Designing an antibody Fv against Enhancer of rudimentary homolog

The target is Enhancer of rudimentary homolog: INLYFCVWLVFQSHTILLVQPTKRPEGRTYADYESVNECMEGVCKMYEEHLKRMNPNSPSITYDISQLFDFIDDLADLSCLVYRADTQTYQPYNKDWIKEKIYVLLRRQAQQASK

The starting heavy chain (HC) and light chain (LC), each numbered sequentially: VH: EVQLQQSGAELVKPGASVKLSCTASGFSLTDYRIHWVKQRPEQGLEWIGRINAELDIVKYDPKFQGKATITADTSSNTAYLQLSSLTSEDTAVYYCARLSNDSYWGQGTTLTVSS VL: DIVLTQSQKFMSTSVGDRVSVTCKASQNVLNMLAWYQQKPGQSPKALIYSATNRASGVPDRFTGSGSGTDFTLTISNVQSEDLAEYFCQQRFQAPATFGGGTKLEIK

Here is the predicted structure of the unmutated complex.
Amino acid sequence: INLYFCVWLVFQSHTILLVQPTKRPEGRTYADYESVNECMEGVCKMYEEHLKRMNPNSPSITYDISQLFDFIDDLADLSCLVYRADTQTYQPYNKDWIKEKIYVLLRRQAQQASK
Amino acid sequence: EVQLQQSGAELVKPGASVKLSCTASGFSLTDYRIHWVKQRPEQGLEWIGRINAELDIVKYDPKFQGKATITADTSSNTAYLQLSSLTSEDTAVYYCARLSNDSYWGQGTTLTVSS
Amino acid sequence: DIVLTQSQKFMSTSVGDRVSVTCKASQNVLNMLAWYQQKPGQSPKALIYSATNRASGVPDRFTGSGSGTDFTLTISNVQSEDLAEYFCQQRFQAPATFGGGTKLEIK
Repeated sequence: INLYFCVWLVFQSHTILLVQPTKRPEGRTYADYESVNECMEGVCKMYEEHLKRMNPNSPSITYDISQLFDFIDDLADLSCLVYRADTQTYQPYNKDWIKEKIYVLLRRQAQQASK
Repeated sequence: EVQLQQSGAELVKPGASVKLSCTASGFSLTDYRIHWVKQRPEQGLEWIGRINAELDIVKYDPKFQGKATITADTSSNTAYLQLSSLTSEDTAVYYCARLSNDSYWGQGTTLTVSS
Repeated sequence: DIVLTQSQKFMSTSVGDRVSVTCKASQNVLNMLAWYQQKPGQSPKALIYSATNRASGVPDRFTGSGSGTDFTLTISNVQSEDLAEYFCQQRFQAPATFGGGTKLEIK
């Protein structure tokens, strides 16, 4: 009973990320996350993996948020579907919304690191 | 040291095409996007577009769609701006730039379209 | 396209003064705004990125402020070498548009 309730609570903000890297629709893929914040971290990790492929000998990854946003813009499409428990439906969100959520996430992480 | 070396001044007739070049040193075009910017005294700086040379992805300002074609040759570390169907309104200085937290600009190429 | 408006096309000031250049975006660009300096006969040079951070080698007298739609570049203790045109640019989305520019004259 408690396990089922815990699983249900985890999926209250279940988020599906939809990625189309190029204009070719056969390259479309998706990933799912337990929350909006995890999804936004997933987008950042996608960019981090790109940077690692470009710079395999670098010991660390630092962000230039403008380059992250250029990376997102270069994708033919990027969107997500966020589960809404109050309506029991998925709400779609676009690149601009994703950029704003990533911006908020990265600001919070930078503020926490400076404390 | 990061440098962007642009091709020399061009004097061309209306209706012709021209191809401007921008050669990068101190970094690879596969690692950074190259932007093209038009400058006329009365218009200030106008963003034309940018190229991701690694993936051959180009973004244009809609007002330059059909006028400008941005390409790159990663083996020569050179980006190109081709302008077609030239008119007097294309007379300007054209810059290439690497734009991130810091920016690096080429020296500019003066294009004059005169009958 | 996101329109950036620099309402002051020309400004005149004196050495030692404080001057502020404004930039207003037609929509929210977060903090994704850069400032550039272009001296006569030269290419543009970065001053500020992400609205408030100075680029490498930029003197402390240049400060950026604002977020969202309203941004300001402040030059304190103006020097004669600050004679230039100043542009804002948004980096939130393509097309990465520029403001119309503000020419600063030093008396």

All structures and binding effects here are computed predictions, not measurements.

Q: Would LC methionine 32 to asparagine be expected to raise or lower binding relative to the starting design?

A: Lower it, most likely. In CDR-L1, Met32 lies against target Ile65, Ser66 and Phe69, while asparagine reaches only Phe69. A short polar side chain probably covers this largely hydrophobic patch poorly, and new hydrogen bonds elsewhere do not compensate. The starting design remains the incumbent.

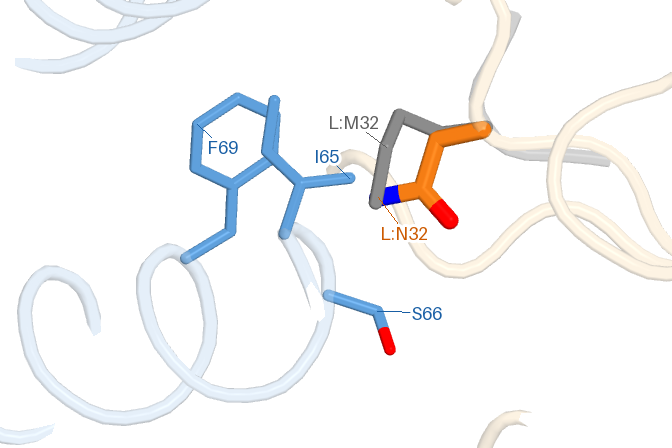
LC methionine 32 to asparagine beside target Ile65, Ser66 and Phe69, with the old side chain gray, the new one orange and target residues blue. These views use one predicted model apiece and draw its polar contacts as dashes; some don't hold up in repeat predictions, and the text doesn't count them.

Q: Is HC arginine 33 to tyrosine predicted to strengthen or weaken binding?

A: Predicted to weaken it. Arg33, in CDR-H1, rests on target Asp70 and forms a salt bridge with Asp74. Tyrosine touches both and hydrogen-bonds to Asp74 and the Phe71 backbone, but HC Asn52 loses its bond to Asp74. This acidic surface seems to prefer a positive charge here.

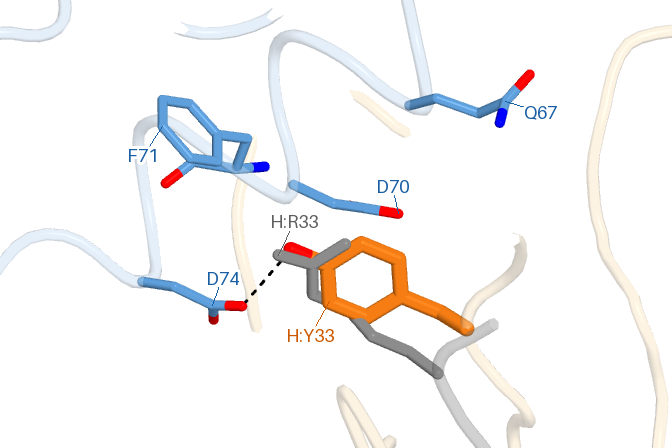
HC arginine 33 to tyrosine near target Gln67, Asp70, Phe71 and Asp74.

Q: Judge HC aspartate 31 to lysine together with LC asparagine 31 to aspartate: does predicted binding drop?

A: No, it climbs. HC Asp31, in CDR-H1, only grazes target Met54 and Asn55, whereas the longer lysine hydrogen-bonds to Asn55. In CDR-L1, Asp31 keeps the contact with target Tyr103 and adds a hydrogen bond to it. Either replacement could explain the gain, and both enter the new incumbent.

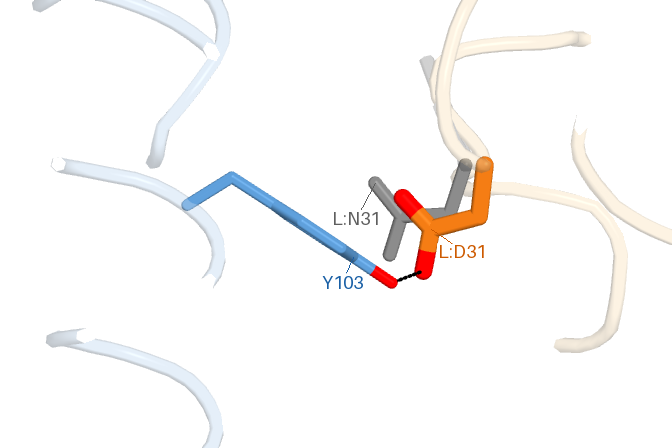
LC asparagine 31 to aspartate beside target Tyr103.

Q: Would the model bind better or worse after HC lysine 59 to leucine and LC leucine 30 to tryptophan?

A: Worse, apparently. Leucine at CDR-H2 position 59 touches target Asp73 but cannot make lysine's hydrogen bond to its backbone. In CDR-L1, Trp30 keeps target Glu100 and Tyr103 and gains Val104, but leaves Phe69. HC Asn101 also loses target Asp64. The bulky ring may shift the fit, though either replacement could be responsible.

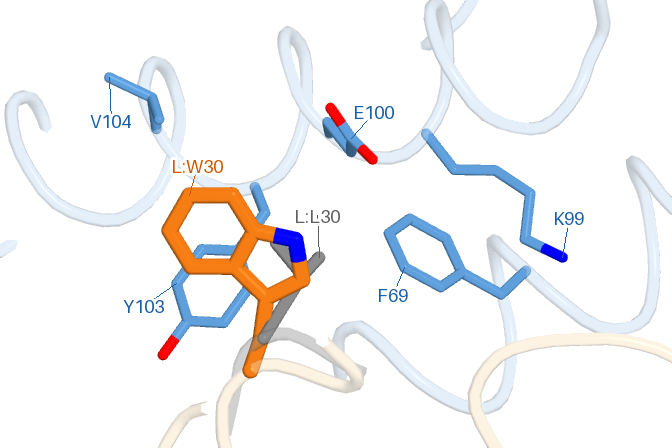
LC leucine 30 to tryptophan among target Phe69, Lys99, Glu100, Tyr103 and Val104.

Q: Is the HC asparagine 101 to isoleucine variant a poorer predicted binder than the incumbent?

A: Yes, a poorer one. Both residues at this CDR-H3 position touch Asp64, in a target loop, and hydrogen-bond to it through their backbone, so local contacts explain little. A hydrophobic side chain may sit poorly beside the carboxylate, and LC Ala94 loses its backbone bond to target Asp73.

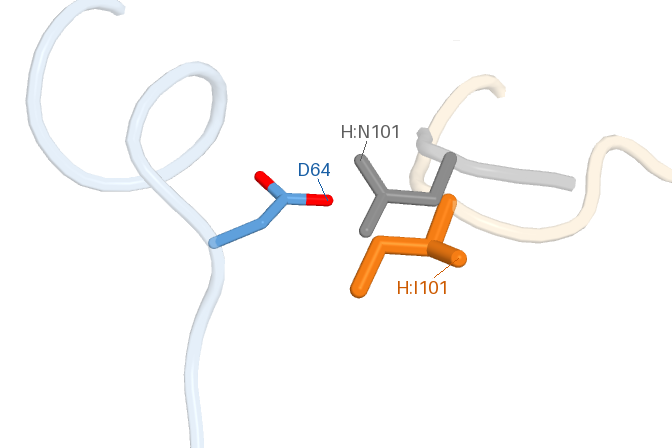
HC asparagine 101 to isoleucine beside target Asp64.

Q: Can a variant with HC arginine 50 to histidine and LC phenylalanine 92 to glutamate out-bind the incumbent in prediction?

A: No, it falls far short. Arg50, in CDR-H2, forms salt bridges with target Asp70 and Asp74. Phe92, in CDR-L3, lies against target Phe69, Asp96 and Lys99. The variant cannot be placed reliably on the target, so its contacts are unknown. Trading an aromatic ring for an acid near Phe69 and Asp96 is plausibly costly, but neither replacement is tested alone.

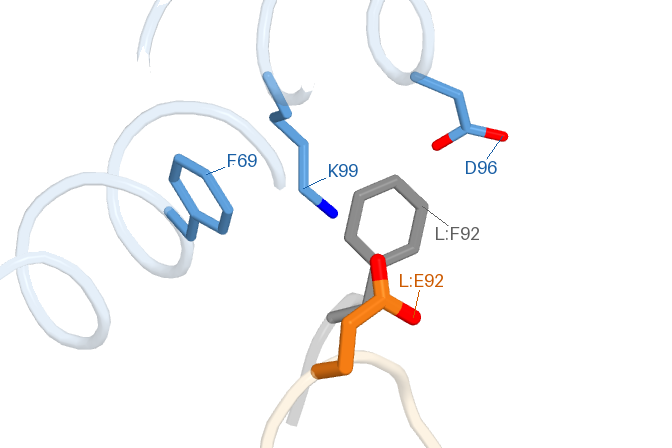
LC phenylalanine 92 to glutamate near target Phe69, Asp96 and Lys99.

Q: Would HC asparagine 52 to aspartate with LC alanine 94 to valine be expected to raise or lower binding?

A: Lower it, most likely. In CDR-H2, Asn52 hydrogen-bonds to target Asp74, whereas aspartate puts a negative charge beside it. In CDR-L3, Val94 touches target Asp73 but lacks alanine's backbone hydrogen bond. Repulsion, the lost bonds or both may account for the decline.

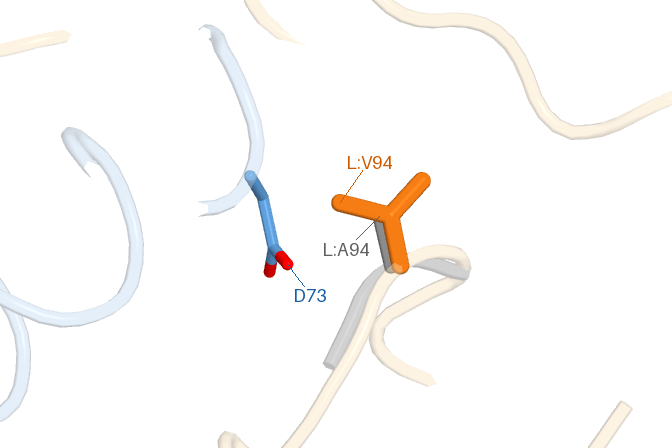
LC alanine 94 to valine beside target Asp73.

Q: Is HC arginine 50 to isoleucine with HC lysine 59 to glutamate predicted to strengthen or weaken binding?

A: Predicted to weaken it greatly. Arg50 and Lys59 engage target Asp70, Asp73 and Asp74, and neither new residue keeps a stable contact. LC Ala94 also loses its bond to Asp73. Removing both positive charges and adding a negative one probably leaves CDR-H2 mismatched with this acidic helix.

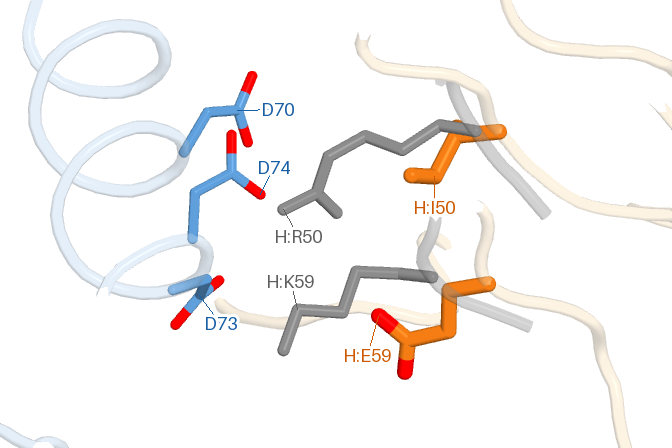
HC arginine 50 to isoleucine and HC lysine 59 to glutamate near target Asp70, Asp73 and Asp74.

Q: Judge LC glutamine 93 to arginine: does predicted binding drop?

A: No, it climbs. Gln93, in CDR-L3, only brushes target Asp73, Asp96 and Lys99. Arginine forms a salt bridge with Asp96, and HC Arg50 gains one with Asp73. A long, positive side chain appears to make good use of a nearby acid. This variant becomes the incumbent.

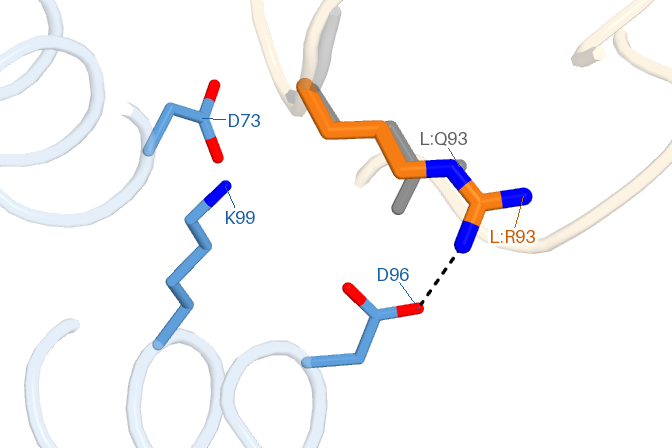
LC glutamine 93 to arginine near target Asp73, Asp96 and Lys99.

Q: Would the model bind better or worse after LC aspartate 31 to serine?

A: Neither, it should be similar. In the current incumbent, Asp31 touches target Tyr103 without a hydrogen bond. Serine keeps that contact and adds a bond, with no clear benefit. The negative charge therefore seems dispensable, although the incumbent keeps Asp31.

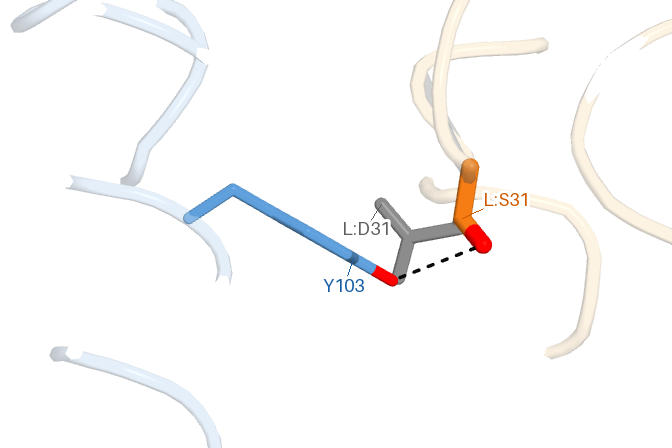
LC aspartate 31 to serine beside target Tyr103.

Q: Is the variant with HC isoleucine 57 to lysine and HC serine 100 to histidine a poorer predicted binder than the incumbent?

A: Yes, a poorer one. In CDR-H2, Ile57 rests on target Asp74, while lysine instead bonds to the backbone of target Pro21. In CDR-H3, Ser100 makes little contact, whereas histidine bonds to target Asp64 and touches Gln67. However, HC Asn52, Glu54 and Asn101 lose their hydrogen bonds to target Asp74, His50 and Asp64, respectively. The new contacts seem not to repay those losses.

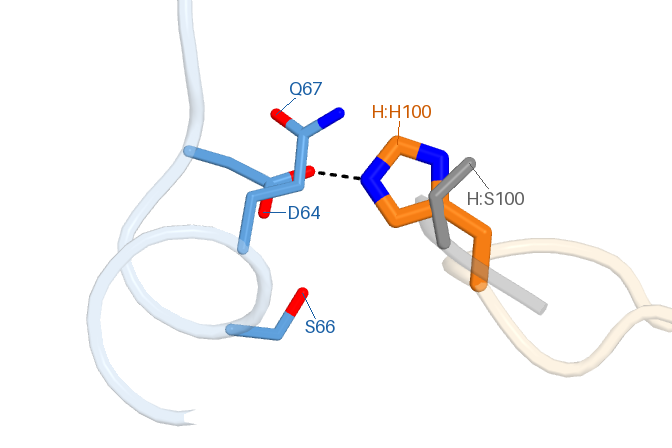
HC serine 100 to histidine near target Asp64, Ser66 and Gln67.

Q: Can a variant with HC asparagine 101 to histidine and LC methionine 32 to tyrosine out-bind the incumbent in prediction?

A: No, it falls far short. His101 touches target Asp64 but loses the backbone hydrogen bond. Tyr32 keeps target Ser66 and Phe69 but loses Ile65. LC Leu30 also leaves Phe69, and HC Arg50 and Lys59 lose their bonds to Asp73. Either rigid ring may be disturbing the wider fit.

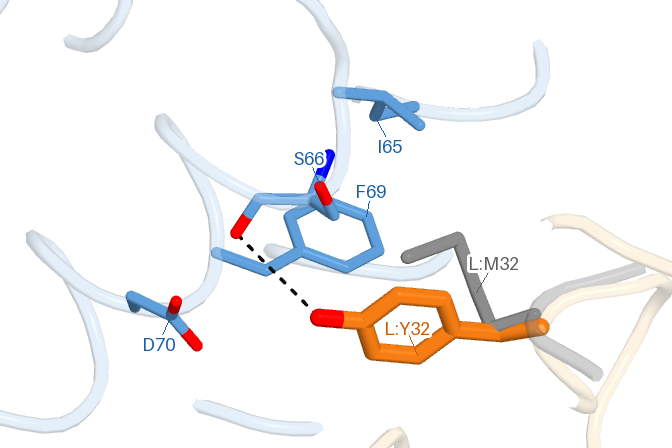
LC methionine 32 to tyrosine near target Ile65, Ser66, Phe69 and Asp70.

Q: Would HC asparagine 101 to aspartate be expected to raise or lower binding?

A: Neither; it would likely leave binding unchanged. Aspartate keeps the contact and backbone hydrogen bond with target Asp64, despite bringing like charges together. Given the isoleucine result, a small polar shape may matter more here than charge. Asn101 stays.

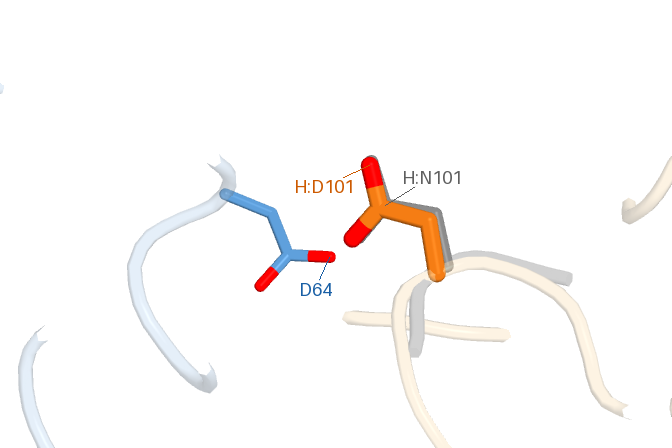
HC asparagine 101 to aspartate beside target Asp64.

Q: Is HC arginine 50 to isoleucine with LC leucine 30 to phenylalanine predicted to strengthen or weaken binding?

A: Predicted to weaken it greatly. Ile50 gives up the salt bridges to target Asp70, Asp73 and Asp74 and only grazes Asp70. Phe30 keeps target Glu100 and Tyr103 but, like tryptophan, misses Phe69. LC Phe92 and Ala94 also lose contacts, suggesting a broader disturbance that cannot be assigned to one replacement.

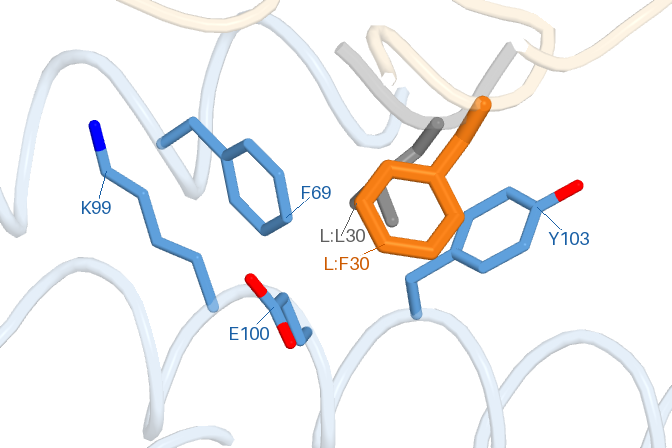
LC leucine 30 to phenylalanine among target Phe69, Lys99, Glu100 and Tyr103.

Q: Judge HC arginine 50 to glycine: does predicted binding drop?

A: No, it holds steady. Glycine gives up all of Arg50's target contacts, but HC Arg33 gains a salt bridge with target Asp70 and may compensate. Losing arginine alone therefore seems insufficient to explain the earlier large drops, which may reflect the accompanying replacements or a poor fit of histidine and isoleucine. The incumbent keeps Arg50.

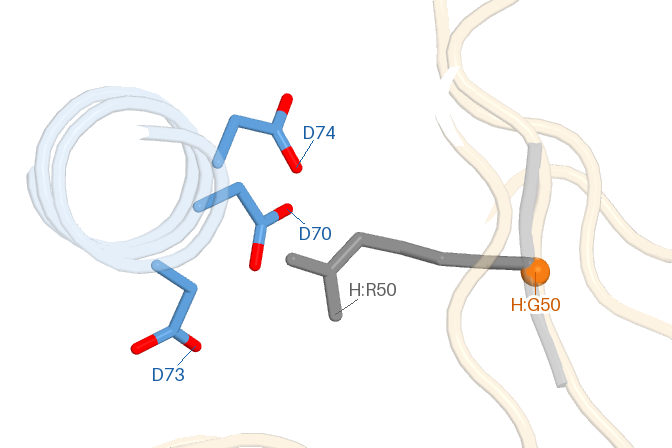
HC arginine 50 to glycine near target Asp70, Asp73 and Asp74.

Q: Would the model bind better or worse after LC arginine 91 to asparagine and LC arginine 93 to asparagine?

A: Much worse, apparently. Arg91, salt-bridged to target Asp70 in the starting design, only skims the target in the incumbent, as does asparagine. Asn93 exchanges the salt bridge with target Asp96 for hydrogen bonds to Asp96 and Lys99, and HC Arg50 loses its bridge to Asp73. Stripping positive charge from CDR-L3 is a likely cause, though each position's share is unknown.

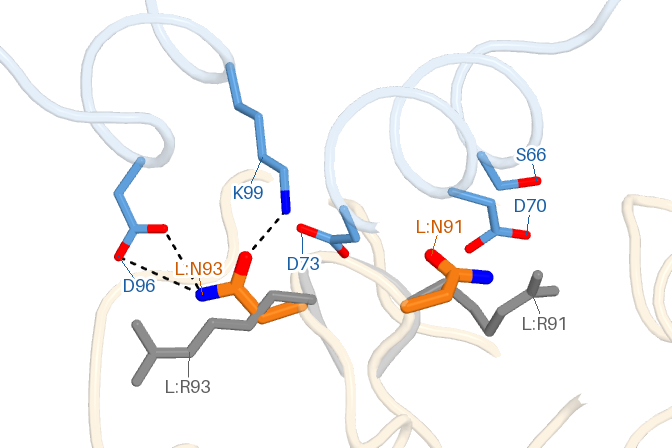
LC arginine 91 to asparagine and LC arginine 93 to asparagine near target Ser66, Asp70, Asp73, Asp96 and Lys99.

The best design carries HC aspartate 31 to lysine, LC asparagine 31 to aspartate and LC glutamine 93 to arginine. Its interface is modelled with confidence, and it is predicted to bind far better than the start.

Its sequence is: VH: EVQLQQSGAELVKPGASVKLSCTASGFSLTKYRIHWVKQRPEQGLEWIGRINAELDIVKYDPKFQGKATITADTSSNTAYLQLSSLTSEDTAVYYCARLSNDSYWGQGTTLTVSS VL: DIVLTQSQKFMSTSVGDRVSVTCKASQNVLDMLAWYQQKPGQSPKALIYSATNRASGVPDRFTGSGSGTDFTLTISNVQSEDLAEYFCQQRFRAPATFGGGTKLEIK

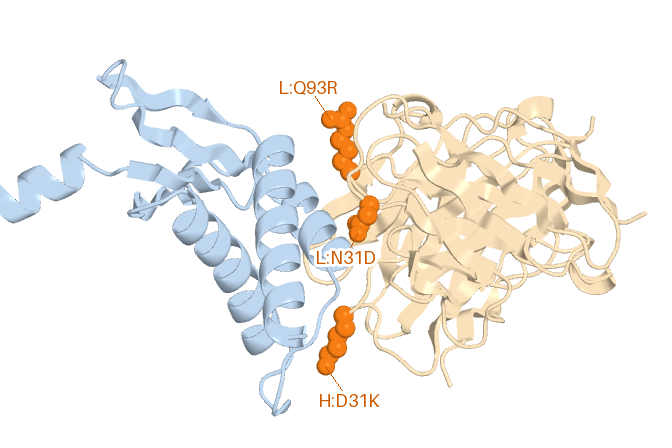
The final complex, with the target pale blue, the binder pale orange and side chains that differ from the start as orange spheres.

The predictions favor positive side chains facing the target's acids, most clearly HC Arg33 at Asp74 and LC Arg93 at Asp96. HC Asn52 and Lys59 and the backbone of LC Ala94 add hydrogen bonds to Asp73 and Asp74. HC Arg50 engages the same helix, although glycine is tolerated there.

Around target Phe69, they favor hydrophobic side chains that fit: LC Met32, which also reaches Ile65, with Leu30 and Phe92, whose support comes only from paired replacements. Small polar residues suit HC position 101 beside target Asp64 and LC position 31 beside Tyr103, while HC Lys31 may help by reaching Asn55.

They argue against shortening LC Met32 to a polar residue, placing isoleucine at HC position 101, or removing several positive charges at once. On the evidence of paired replacements, they also discourage new acids facing target Asp73, Asp74 or Asp96, and aromatic rings at LC positions 30 and 32.